# Remodelling a nanobody loop against a Mycobacteriales zinc-finger protein

The target is the elongation factor G-binding protein C-terminal treble-clef zinc-finger domain-containing protein from Mycobacteriales, and the binder is a nanobody.

Target sequence: MNKYSQKQILDAFRGATRSEVKKVTFPLDFDDVDFDRREFYGWRDRKMPRRAYIVVEHDDELVALILNRAEAKPSRRAMCAWCRDVDLSEEAVLYTVRRGGSNGRRGDTLGTLVCSGFSCSKHARKLPPAFHKGTDLKAIREEQVAGLRQRVHSFVAEVLSTED

Starting nanobody, numbered sequentially: QVQLVESGGGLAKPGGSLRLSCVATGTIFSLVNAGWYRQAPGKDRELVAEITSSGKINYADSVKGRFTISRDDAKNAVYLQMSDLKSEDTAVYYCNIYRRRDTDLGLLFYSYWGQGTRVTVSS

Predicted structure:
């Protein structure tokens, strides 16, 4: 995705109060983030341990969302809904987002299981071991990255929907 | 659309009883987990009781033995029978349902809230 400043990201939050946006913290290494290799950028808040954020290009706009990590832990290690990393190389946790419109004013949320540190773009670029001669590993990687992009985009669209 | 309508709140005396009802529309109620939360002025919303789609029940320690949660899937309803009411039970009570769905987007978790019903316990 394109490179964005902290101000551009802060201005892109949807469904967040001004007070919530003022409390957003960025990683100390934010200036070193390689946006070119990311289908979205996600990070955990430095001060609030259950607070996290994502930013994504959605329908030619920048969209930023506040996420909250749910307290309940799954009884089993789970697969990330976005990258679908079969190796389970990163813990997937339940992140929730307030819904748009009147649903969000009541406190309604949508959540899914996501890599706790948001390393999804890295996981989607992993190539499987070559299994058969002639396996097109580059095409498999491109399909995995496209699948990640589509699932993140569709989740963001569902969060922003006011008709549910 | 999912909608939750609570009823049964009101004024009670200490030691009294109230029965809260929550009726859900727009979802397959037999598949939801349901619960009651409460929020007193100046405090965070807290869990009171919950009942899963399989019928497993959990209570907050402060209400054990005094409150009973139940569900009626044919009526799309969850109930909270409140007995031996105390002044510290004064709060707005919110119905919540929670549903897990397997979708093309992966495993999605939906949470829905009602607008709340007020319970006041005073002598």
């Amino acid at each position: 995705m394109n490179k964005y400043s902290q101000k551009q990201i802060l201005d892109a939050f949807r469904g967040a109060t001004r007070s919530e946006v003022k409390k957003v913290t960025f990683p100390l290494d934010f200036d070193d983030v390689d946006f070119d290799r990311r289908e979205f950028y996600g990070w955990r808040d430095r001060k609030m341990p259950r607070r996290a954020y994502i930013v994504v290009e959605h329908d030619d706009e920048l969209v930023a969302l506040i996420l909250n990590r749910a307290e309940a832990k799954p009884s089993r290690r789970a697969m990330c809904a976005w990258c679908r990393d079969v190796d389970l190389s990163e813990e997937a946790v339940l992140y929730t987002v307030r819904r748009g419109g009147s649903n969000g004013r009541r406190g309604d949320t949508l959540g899914t299981l996501v890599c706790s540190g948001f390393s999804c773009s890295k996981h989607a670029r992993k190539l499987p071991p070559a299994f058969h001669k002639g396996t097109d590993l580059k095409a498999i990687r491109e399909e995995q990255v496209a699948g990640l992009r589509q699932r993140v985009h569709s989740f963001v669209a569902e969060v922003l929907s006011t008709e549910d | 659309q999912v909608q939750l309508v609570e009823s049964g709140g009101g004024l009670a005396k200490p030691g009294g009883s109230l029965r809260l009802s929550c009726v859900a529309t727009g979802t397959i109620f037999s598949l939801v987990n349901a619960g009651w939360y409460r929020q007193a002025p100046g405090k965070d919303r807290e869990l009171v009781a919950e009942i899963t789609s399989s019928g497993k029940i959990n209570y907050a320690d402060s209400v054990k033995g005094r409150f009973t949660i139940s569900r009626d899937d044919a009526k799309n309803a969850v109930y909270l029978q409140m007995s031996d009411l105390k002044s510290e039970d004064t709060a707005v009570y919110y119905c919540n349902i929670y549903r897990r769905r397997d979708t093309d987007l992966g495993l999605l978790f939906y949470s829905y809230w009602g607008q709340g019903t007020r319970v006041t316990v005073s002598s």

No binding was measured for this document: every structure and every effect described here is a computed prediction.

## L108E

Position 108 lies in CDR3, the binder's third hypervariable loop. In the parent sequence, here the starting nanobody, L108 packs against the target's L110, on a strand, and F155, on a helix. The replacement puts a glutamate there. Predicted affinity falls sharply, and the parent sequence stays as it is. The model gives no dependable placement for E108, so there are no new contacts to read. A likely reason is that a charged side chain is a poor substitute for leucine beside two nonpolar residues.

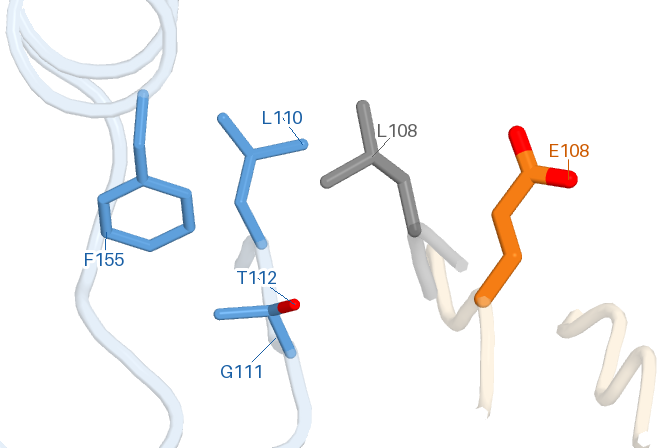
Close-up of L108E, with the old side chain in gray, the new one in orange and the target's L110, G111, T112 and F155 in blue. These views use one predicted model apiece and draw its polar contacts as dashes; the text follows the consensus of the predictions, so the two can differ.

## L108D

The same leucine, with the same two nonpolar neighbours on the target, is now replaced by aspartate, which is shorter than glutamate but also negatively charged. The variant is predicted to bind far worse, and it is not carried forward. Again the model offers no reliable position for the new side chain. The shorter acid fares no better than the longer one, which suggests that charge, more than length, is the difficulty.

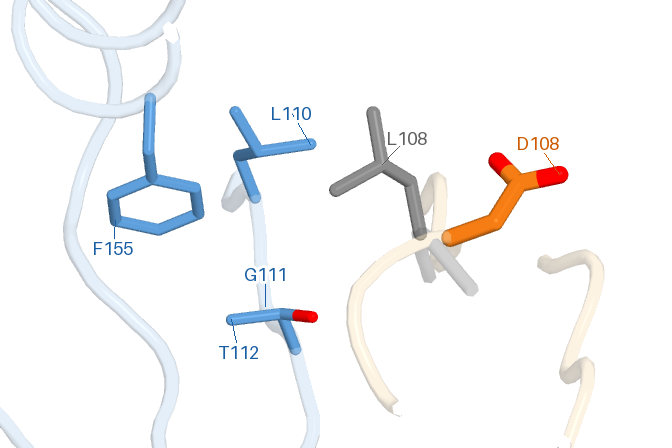
Close-up of L108D, laid onto the earlier design's pose, with the target's L110, G111, T112 and F155.

## L108I/F109L

Two neighbouring CDR3 residues change together. L108 rests on the target's L110 and F155. F109 packs against L94, G111 and L113 of the target and shares a backbone-to-backbone hydrogen bond with G111. Both replacements are nonpolar: isoleucine at 108 and leucine at 109. Even so, predicted affinity drops by a large margin, and the parent sequence is kept. Neither new residue is placed with confidence, so the contacts cannot explain the loss, nor can it be assigned to one replacement.

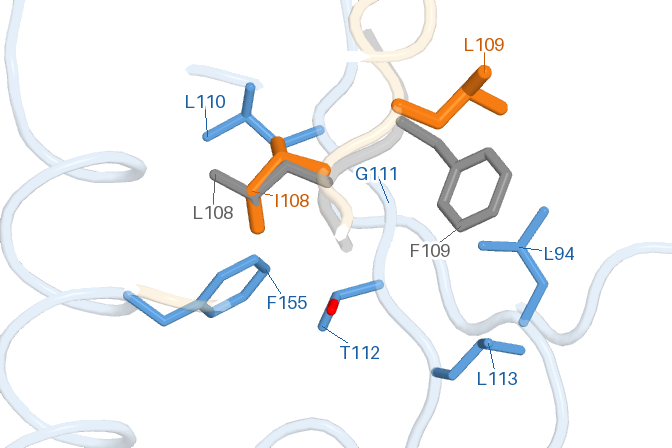
Close-up of L108I and F109L, with the target's L94, L110, G111, T112, L113 and F155.

## S111I/Y112H

Further along CDR3, S111 forms a backbone-to-backbone hydrogen bond with the target's T109, while Y112 packs against D108. This step makes them isoleucine and histidine. The double variant is predicted to bind worse, and the parent sequence remains in place.

I111 keeps the backbone bond and also packs against T109, and H112 forms a hydrogen bond to D108. The whole binder shifts, however. D104 loses its backbone hydrogen bond to the target's R84, W113 leaves R106, and L105 trades S154 for Q150, while L107 gains A81 and L113. The lost contacts may outweigh the gained ones, but the two replacements cannot be judged separately.

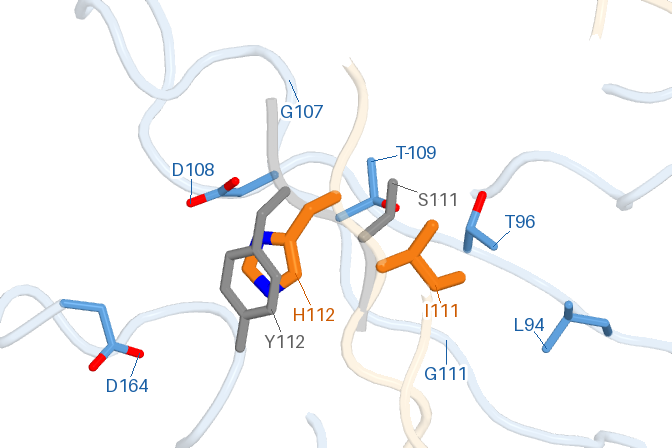
Close-up of S111I and Y112H, with target residues including T96, D108, T109 and G111.

## S111H

Here S111 changes alone, to histidine. The serine's only listed contact is the backbone-to-backbone hydrogen bond with the target's T109. Predicted affinity falls, and the replacement is dropped. H111 retains that same bond and gains nothing steady from its larger side chain. The contacts do not account for the decline.

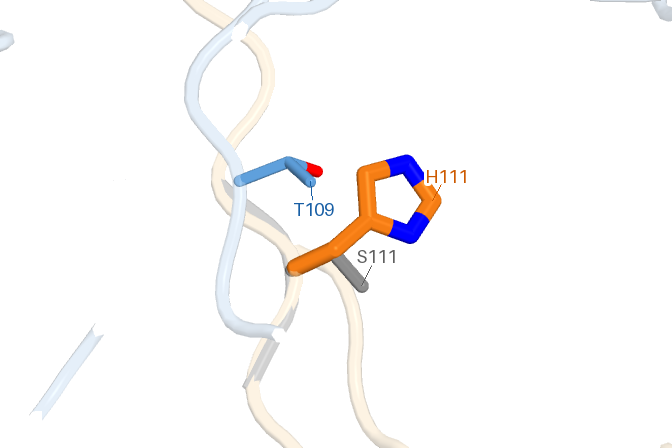
Close-up of S111H, with the target's T109.

## S111Y

Tyrosine is next at the same position, again replacing a serine that meets T109 through its backbone. This variant, too, is predicted to bind worse, so S111 stays. Y111 keeps the backbone bond and packs against the target's T96 and T109, yet the binder's W113 no longer packs against R106. Added contact at 111 does not pay off here. Perhaps a bulky side chain is simply poorly accommodated, which would also fit the histidine result.

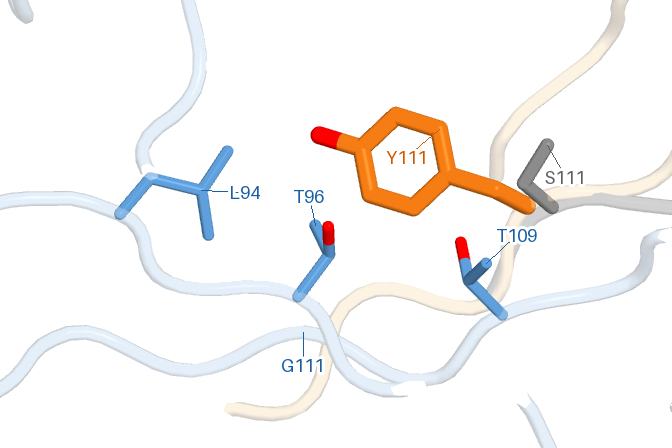
Close-up of S111Y, with the target's L94, T96, T109 and G111.

## L108M

The next step returns to L108, still packed against the target's L110 and F155, and replaces it with methionine. The variant is predicted to bind better, and L108M is carried forward into a new parent sequence.

M108 packs against L110, S154 and E158, though no longer against F155. Nearby, L107 gains L113, and Y110 now packs against E158 as well as hydrogen-bonding to it. Two contacts disappear: the backbone hydrogen bond from D104 to R84, and L105 against S154. Methionine is nonpolar, like leucine, but unbranched and flexible, which probably helps it settle among these mixed neighbours.

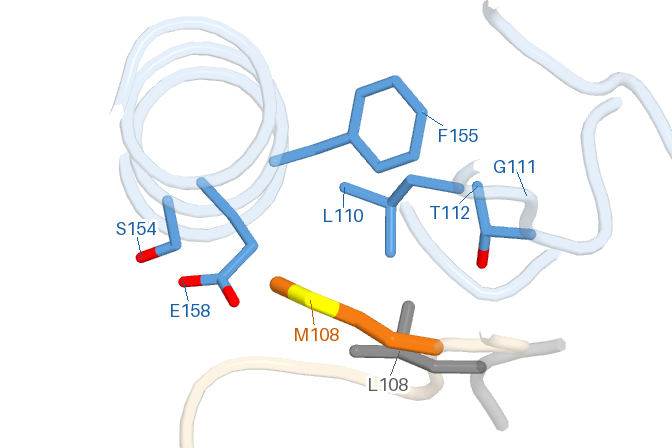
Close-up of L108M, with the target's L110, G111, T112, S154, F155 and E158.

## A34P/F109I

A34, in CDR1, has no steady contact with the target. F109 in the new parent sequence packs against L94, G111, T112 and L113, and keeps its backbone bond with G111. Proline replaces the first and isoleucine the second. Predicted affinity is essentially unchanged, and the parent sequence stands.

P34 also stays clear of the target. I109 keeps the backbone bond but none of the phenylalanine's steady packing, while T103 gains a backbone hydrogen bond to R84. That new bond may offset some of the lost packing.

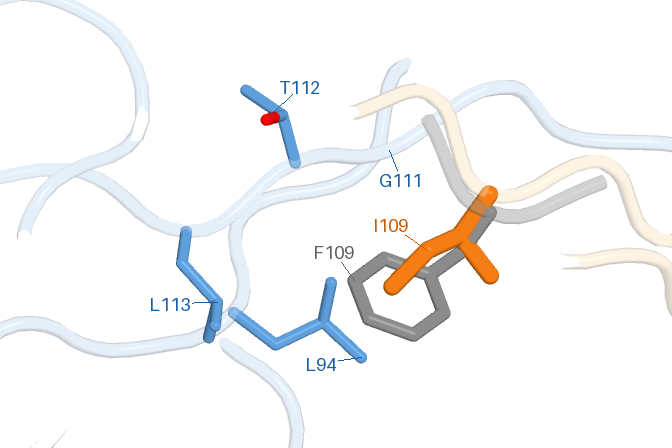
Close-up of F109I, with the target's L94, G111, T112 and L113.

## F109L

Now F109 alone becomes leucine, set against the same four target residues and the same backbone bond with G111. The result is a large predicted loss, and the replacement is rejected. L109 still packs against L94 and G111 and keeps the backbone bond, but T112 and L113 are no longer touched. M108 gains F155 and loses E158. Lost packing is a tempting explanation, but I109 lost even more of it in the previous step without a penalty. The contacts therefore do not explain why leucine fares so badly.

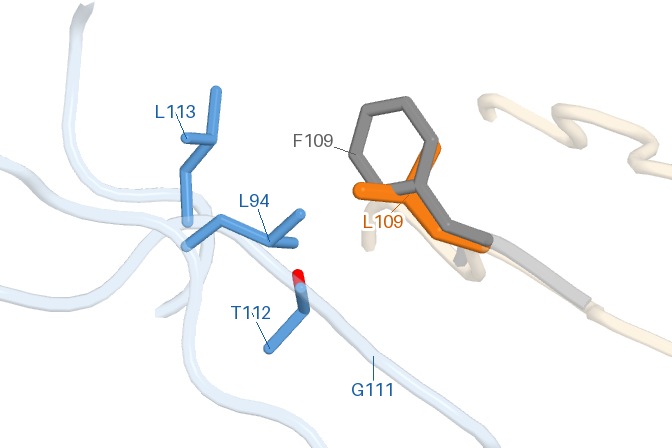
Close-up of F109L, with the target's L94, G111, T112 and L113.

## D104G

In the current parent sequence, D104 of CDR3 has no steady contact with the target. Glycine takes its place, removing both side chain and charge. The variant is predicted to bind worse, and D104 is retained. G104 makes only a marginal contact with the target's R84. Around it, L105 gains S154 and M108 gains F155, while L107 loses L113 and M108 loses S154. These exchanges look fairly even, so they leave the decline unexplained.

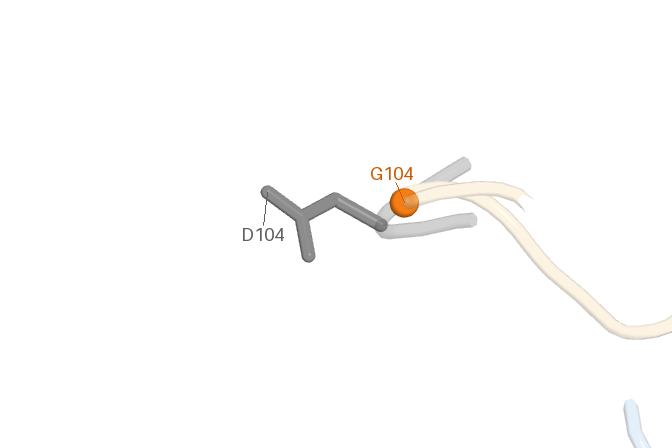
Close-up of D104G, where no target residue is close enough to be drawn.

## D104G/F109I

The glycine at 104 returns, this time alongside isoleucine at 109. As before, D104 lacks a steady target contact, whereas F109 packs against L94, G111, T112 and L113 and is backbone-bonded to G111. The pair comes out level with the parent sequence, which is not replaced. G104 lies only marginally near R84 and R151, and I109 keeps just the backbone bond. The cost seen for D104G alone does not appear in this pairing, and the contacts do not show why.

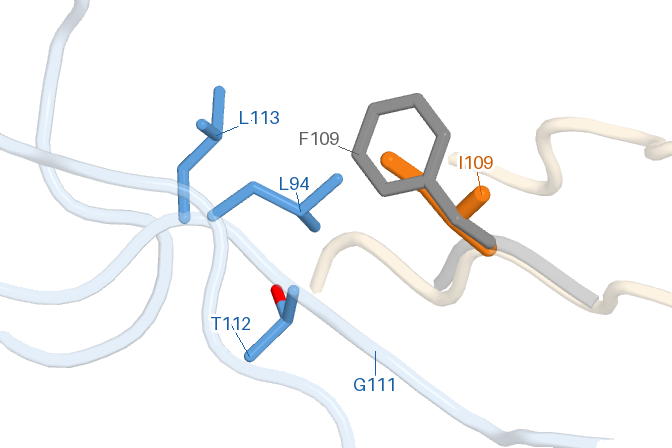
Close-up of F109I from the D104G/F109I pair, with the target's L94, G111, T112 and L113.

## S54G

S54 sits in CDR2 and has no steady contact with the target. Replacing it with glycine leaves predicted affinity about where it was, and the parent sequence is unchanged. G54 makes no steady contact either. The likely reason is simply that this position lies outside the working interface.

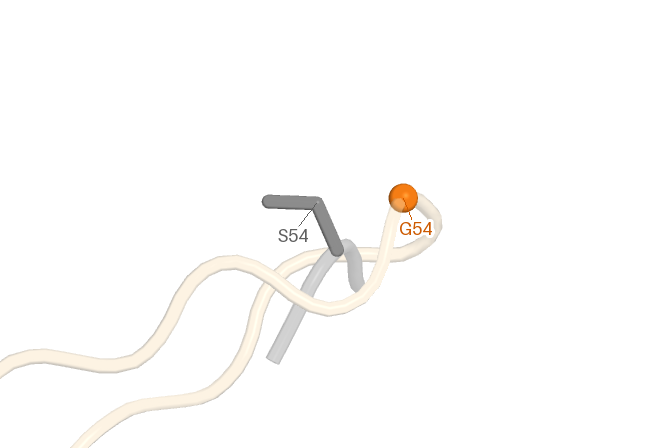
Close-up of S54G, where no target residue is close enough to be drawn.

## L105T

L105, in CDR3, packs against Q150 on a target helix. Threonine is shorter and more polar. With it in place, the binder is predicted to bind far worse, so L105 remains. T105 has only a fleeting contact with the target's M79, and M108 loses E158. Losing the contact with Q150 probably contributes.

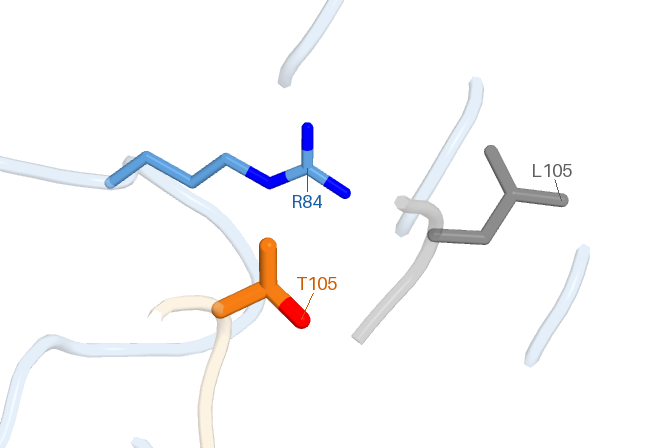
Close-up of L105T, with the old binder laid onto the new pose and the target's R84 drawn.

## K56R/F109I

K56, in CDR2, makes no steady target contact, and its replacement, arginine, keeps the positive charge. F109, packed against L94, G111, T112 and L113 and backbone-bonded to G111, again becomes isoleucine. No real change in affinity is predicted, and neither replacement is adopted. R56 remains out of contact. I109 keeps its backbone bond and packs against G111 alone, while T103 gains a backbone hydrogen bond to R84. As with A34P/F109I, that bond may partly make up for the lost packing.

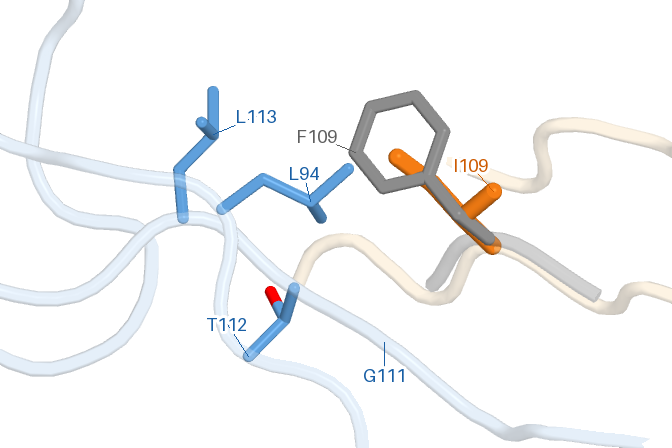
Close-up of F109I from the K56R/F109I pair, with the target's L94, G111, T112 and L113.

## L105D

L105 and its packing against Q150 are tested again, now with aspartate. This variant is predicted to bind about as well as the parent sequence, which is kept. D105 makes slight contacts with Q150, R151 and S154. Its negative charge near the positive R151 may compensate for the lost leucine packing, something the uncharged threonine could not offer.

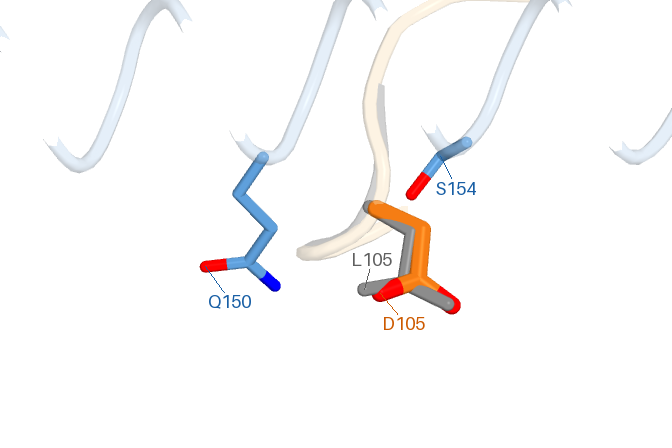
Close-up of L105D, with the target's Q150 and S154.

## Y110D/Y112D

Two CDR3 tyrosines become aspartates. Y110 packs against the target's L110 and E158 and hydrogen-bonds to E158; Y112 packs against D108. Predicted affinity falls steeply, and both tyrosines stay.

Each aspartate forms a salt bridge with the target's R99, and the binder's R101 forms another with E158. L105 gains S154, and M108 exchanges S154 for F155. But D110 now sits near E158, and D112 near D108. Repulsion between like charges, together with the loss of the aromatic rings, probably outweighs the new salt bridges. The two positions are not separated.

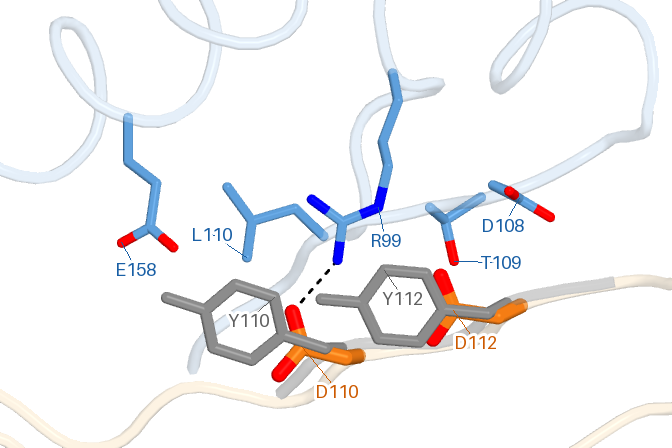
Close-up of Y110D and Y112D, with the target's R99, D108, T109, L110 and E158.

## F109I/S111D

F109, with its four packing partners and its backbone bond to G111, becomes isoleucine, while S111, backbone-bonded to T109, becomes aspartate. The pair is predicted to bind far worse and is set aside. Both backbone bonds survive. I109 packs against L94 and G111, D111 packs against T109, and M108 gains F155. Nothing in these contacts explains so large a loss. Since F109I came out level in other pairings, suspicion falls on the aspartate, but it was not tested alone.

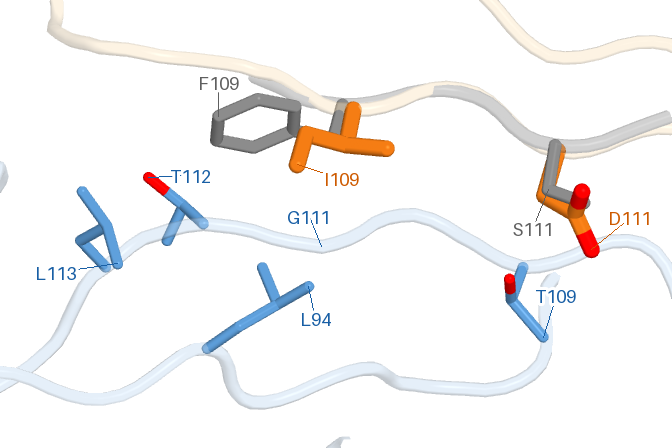
Close-up of F109I and S111D, with the target's L94, T109, G111, T112 and L113.

## Y98I/F109I

Y98, near the start of CDR3, only grazes the target's L94. F109 packs against L94, G111, T112 and L113 and holds its backbone bond with G111. Both become isoleucine. Predicted affinity rises, and both replacements enter the parent sequence.

I98 has no steady target contact, and I109 retains only its backbone bond. M108, however, adds F155 to its existing neighbours. That extra nonpolar contact may help, but it also appeared in variants that fared worse, so it is not a full explanation. The gain belongs to the pair.

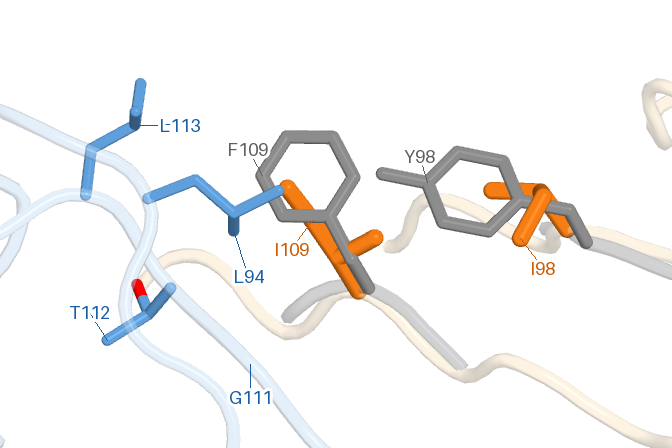
Close-up of Y98I and F109I, with the target's L94, G111, T112 and L113.

## The overall best design

The best design is this last parent sequence, which carries Y98I, L108M and F109I. It is predicted to bind far better than the starting nanobody.

Final sequence: QVQLVESGGGLAKPGGSLRLSCVATGTIFSLVNAGWYRQAPGKDRELVAEITSSGKINYADSVKGRFTISRDDAKNAVYLQMSDLKSEDTAVYYCNIIRRRDTDLGLMIYSYWGQGTRVTVSS

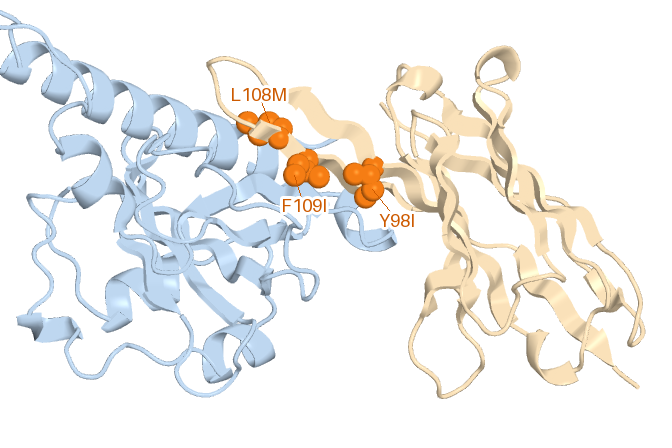
The whole final complex, with the target in pale blue, the binder in pale orange and the side chains that differ from the start as orange spheres.

## What this target wants from a binder

The predictions favor a CDR3 that lies along the target's strand residues T109 to L113 and reaches the helix residues Q150 to E158. Position 108 is central. It wants an uncharged, nonpolar side chain, with methionine preferred to leucine; both acids fail badly, and isoleucine was tried only alongside F109L. Position 109 accepts phenylalanine or, in several pairings, isoleucine, but not leucine. Its backbone bond to G111 persists wherever the model gives a clear placement.

Position 111 is best left as serine. Histidine and tyrosine each lower predicted affinity, and isoleucine and aspartate appear only in losing pairs. The tyrosines at 110 and 112 are worth keeping near the acidic E158 and D108, where paired aspartates fare badly, although their separate contributions remain unknown. At 105, leucine and aspartate are about equal, while threonine is to be avoided. D104 is safer than glycine, whose cost shows when it is tested alone but not beside I109.

Other contacts in the final design were never tested by replacement: backbone hydrogen bonds from T103 to R84, from L107 to T112 and from W113 to D108, and the packing of Q115 against R106. They are reasonable features to preserve. S54 tolerates glycine, and changes at A34 and K56 passed without visible effect in pairs with F109I, so effort is better spent on CDR3. Above all, a new contact is no guarantee of a gain: several variants acquired packing or salt bridges and were still predicted to bind worse.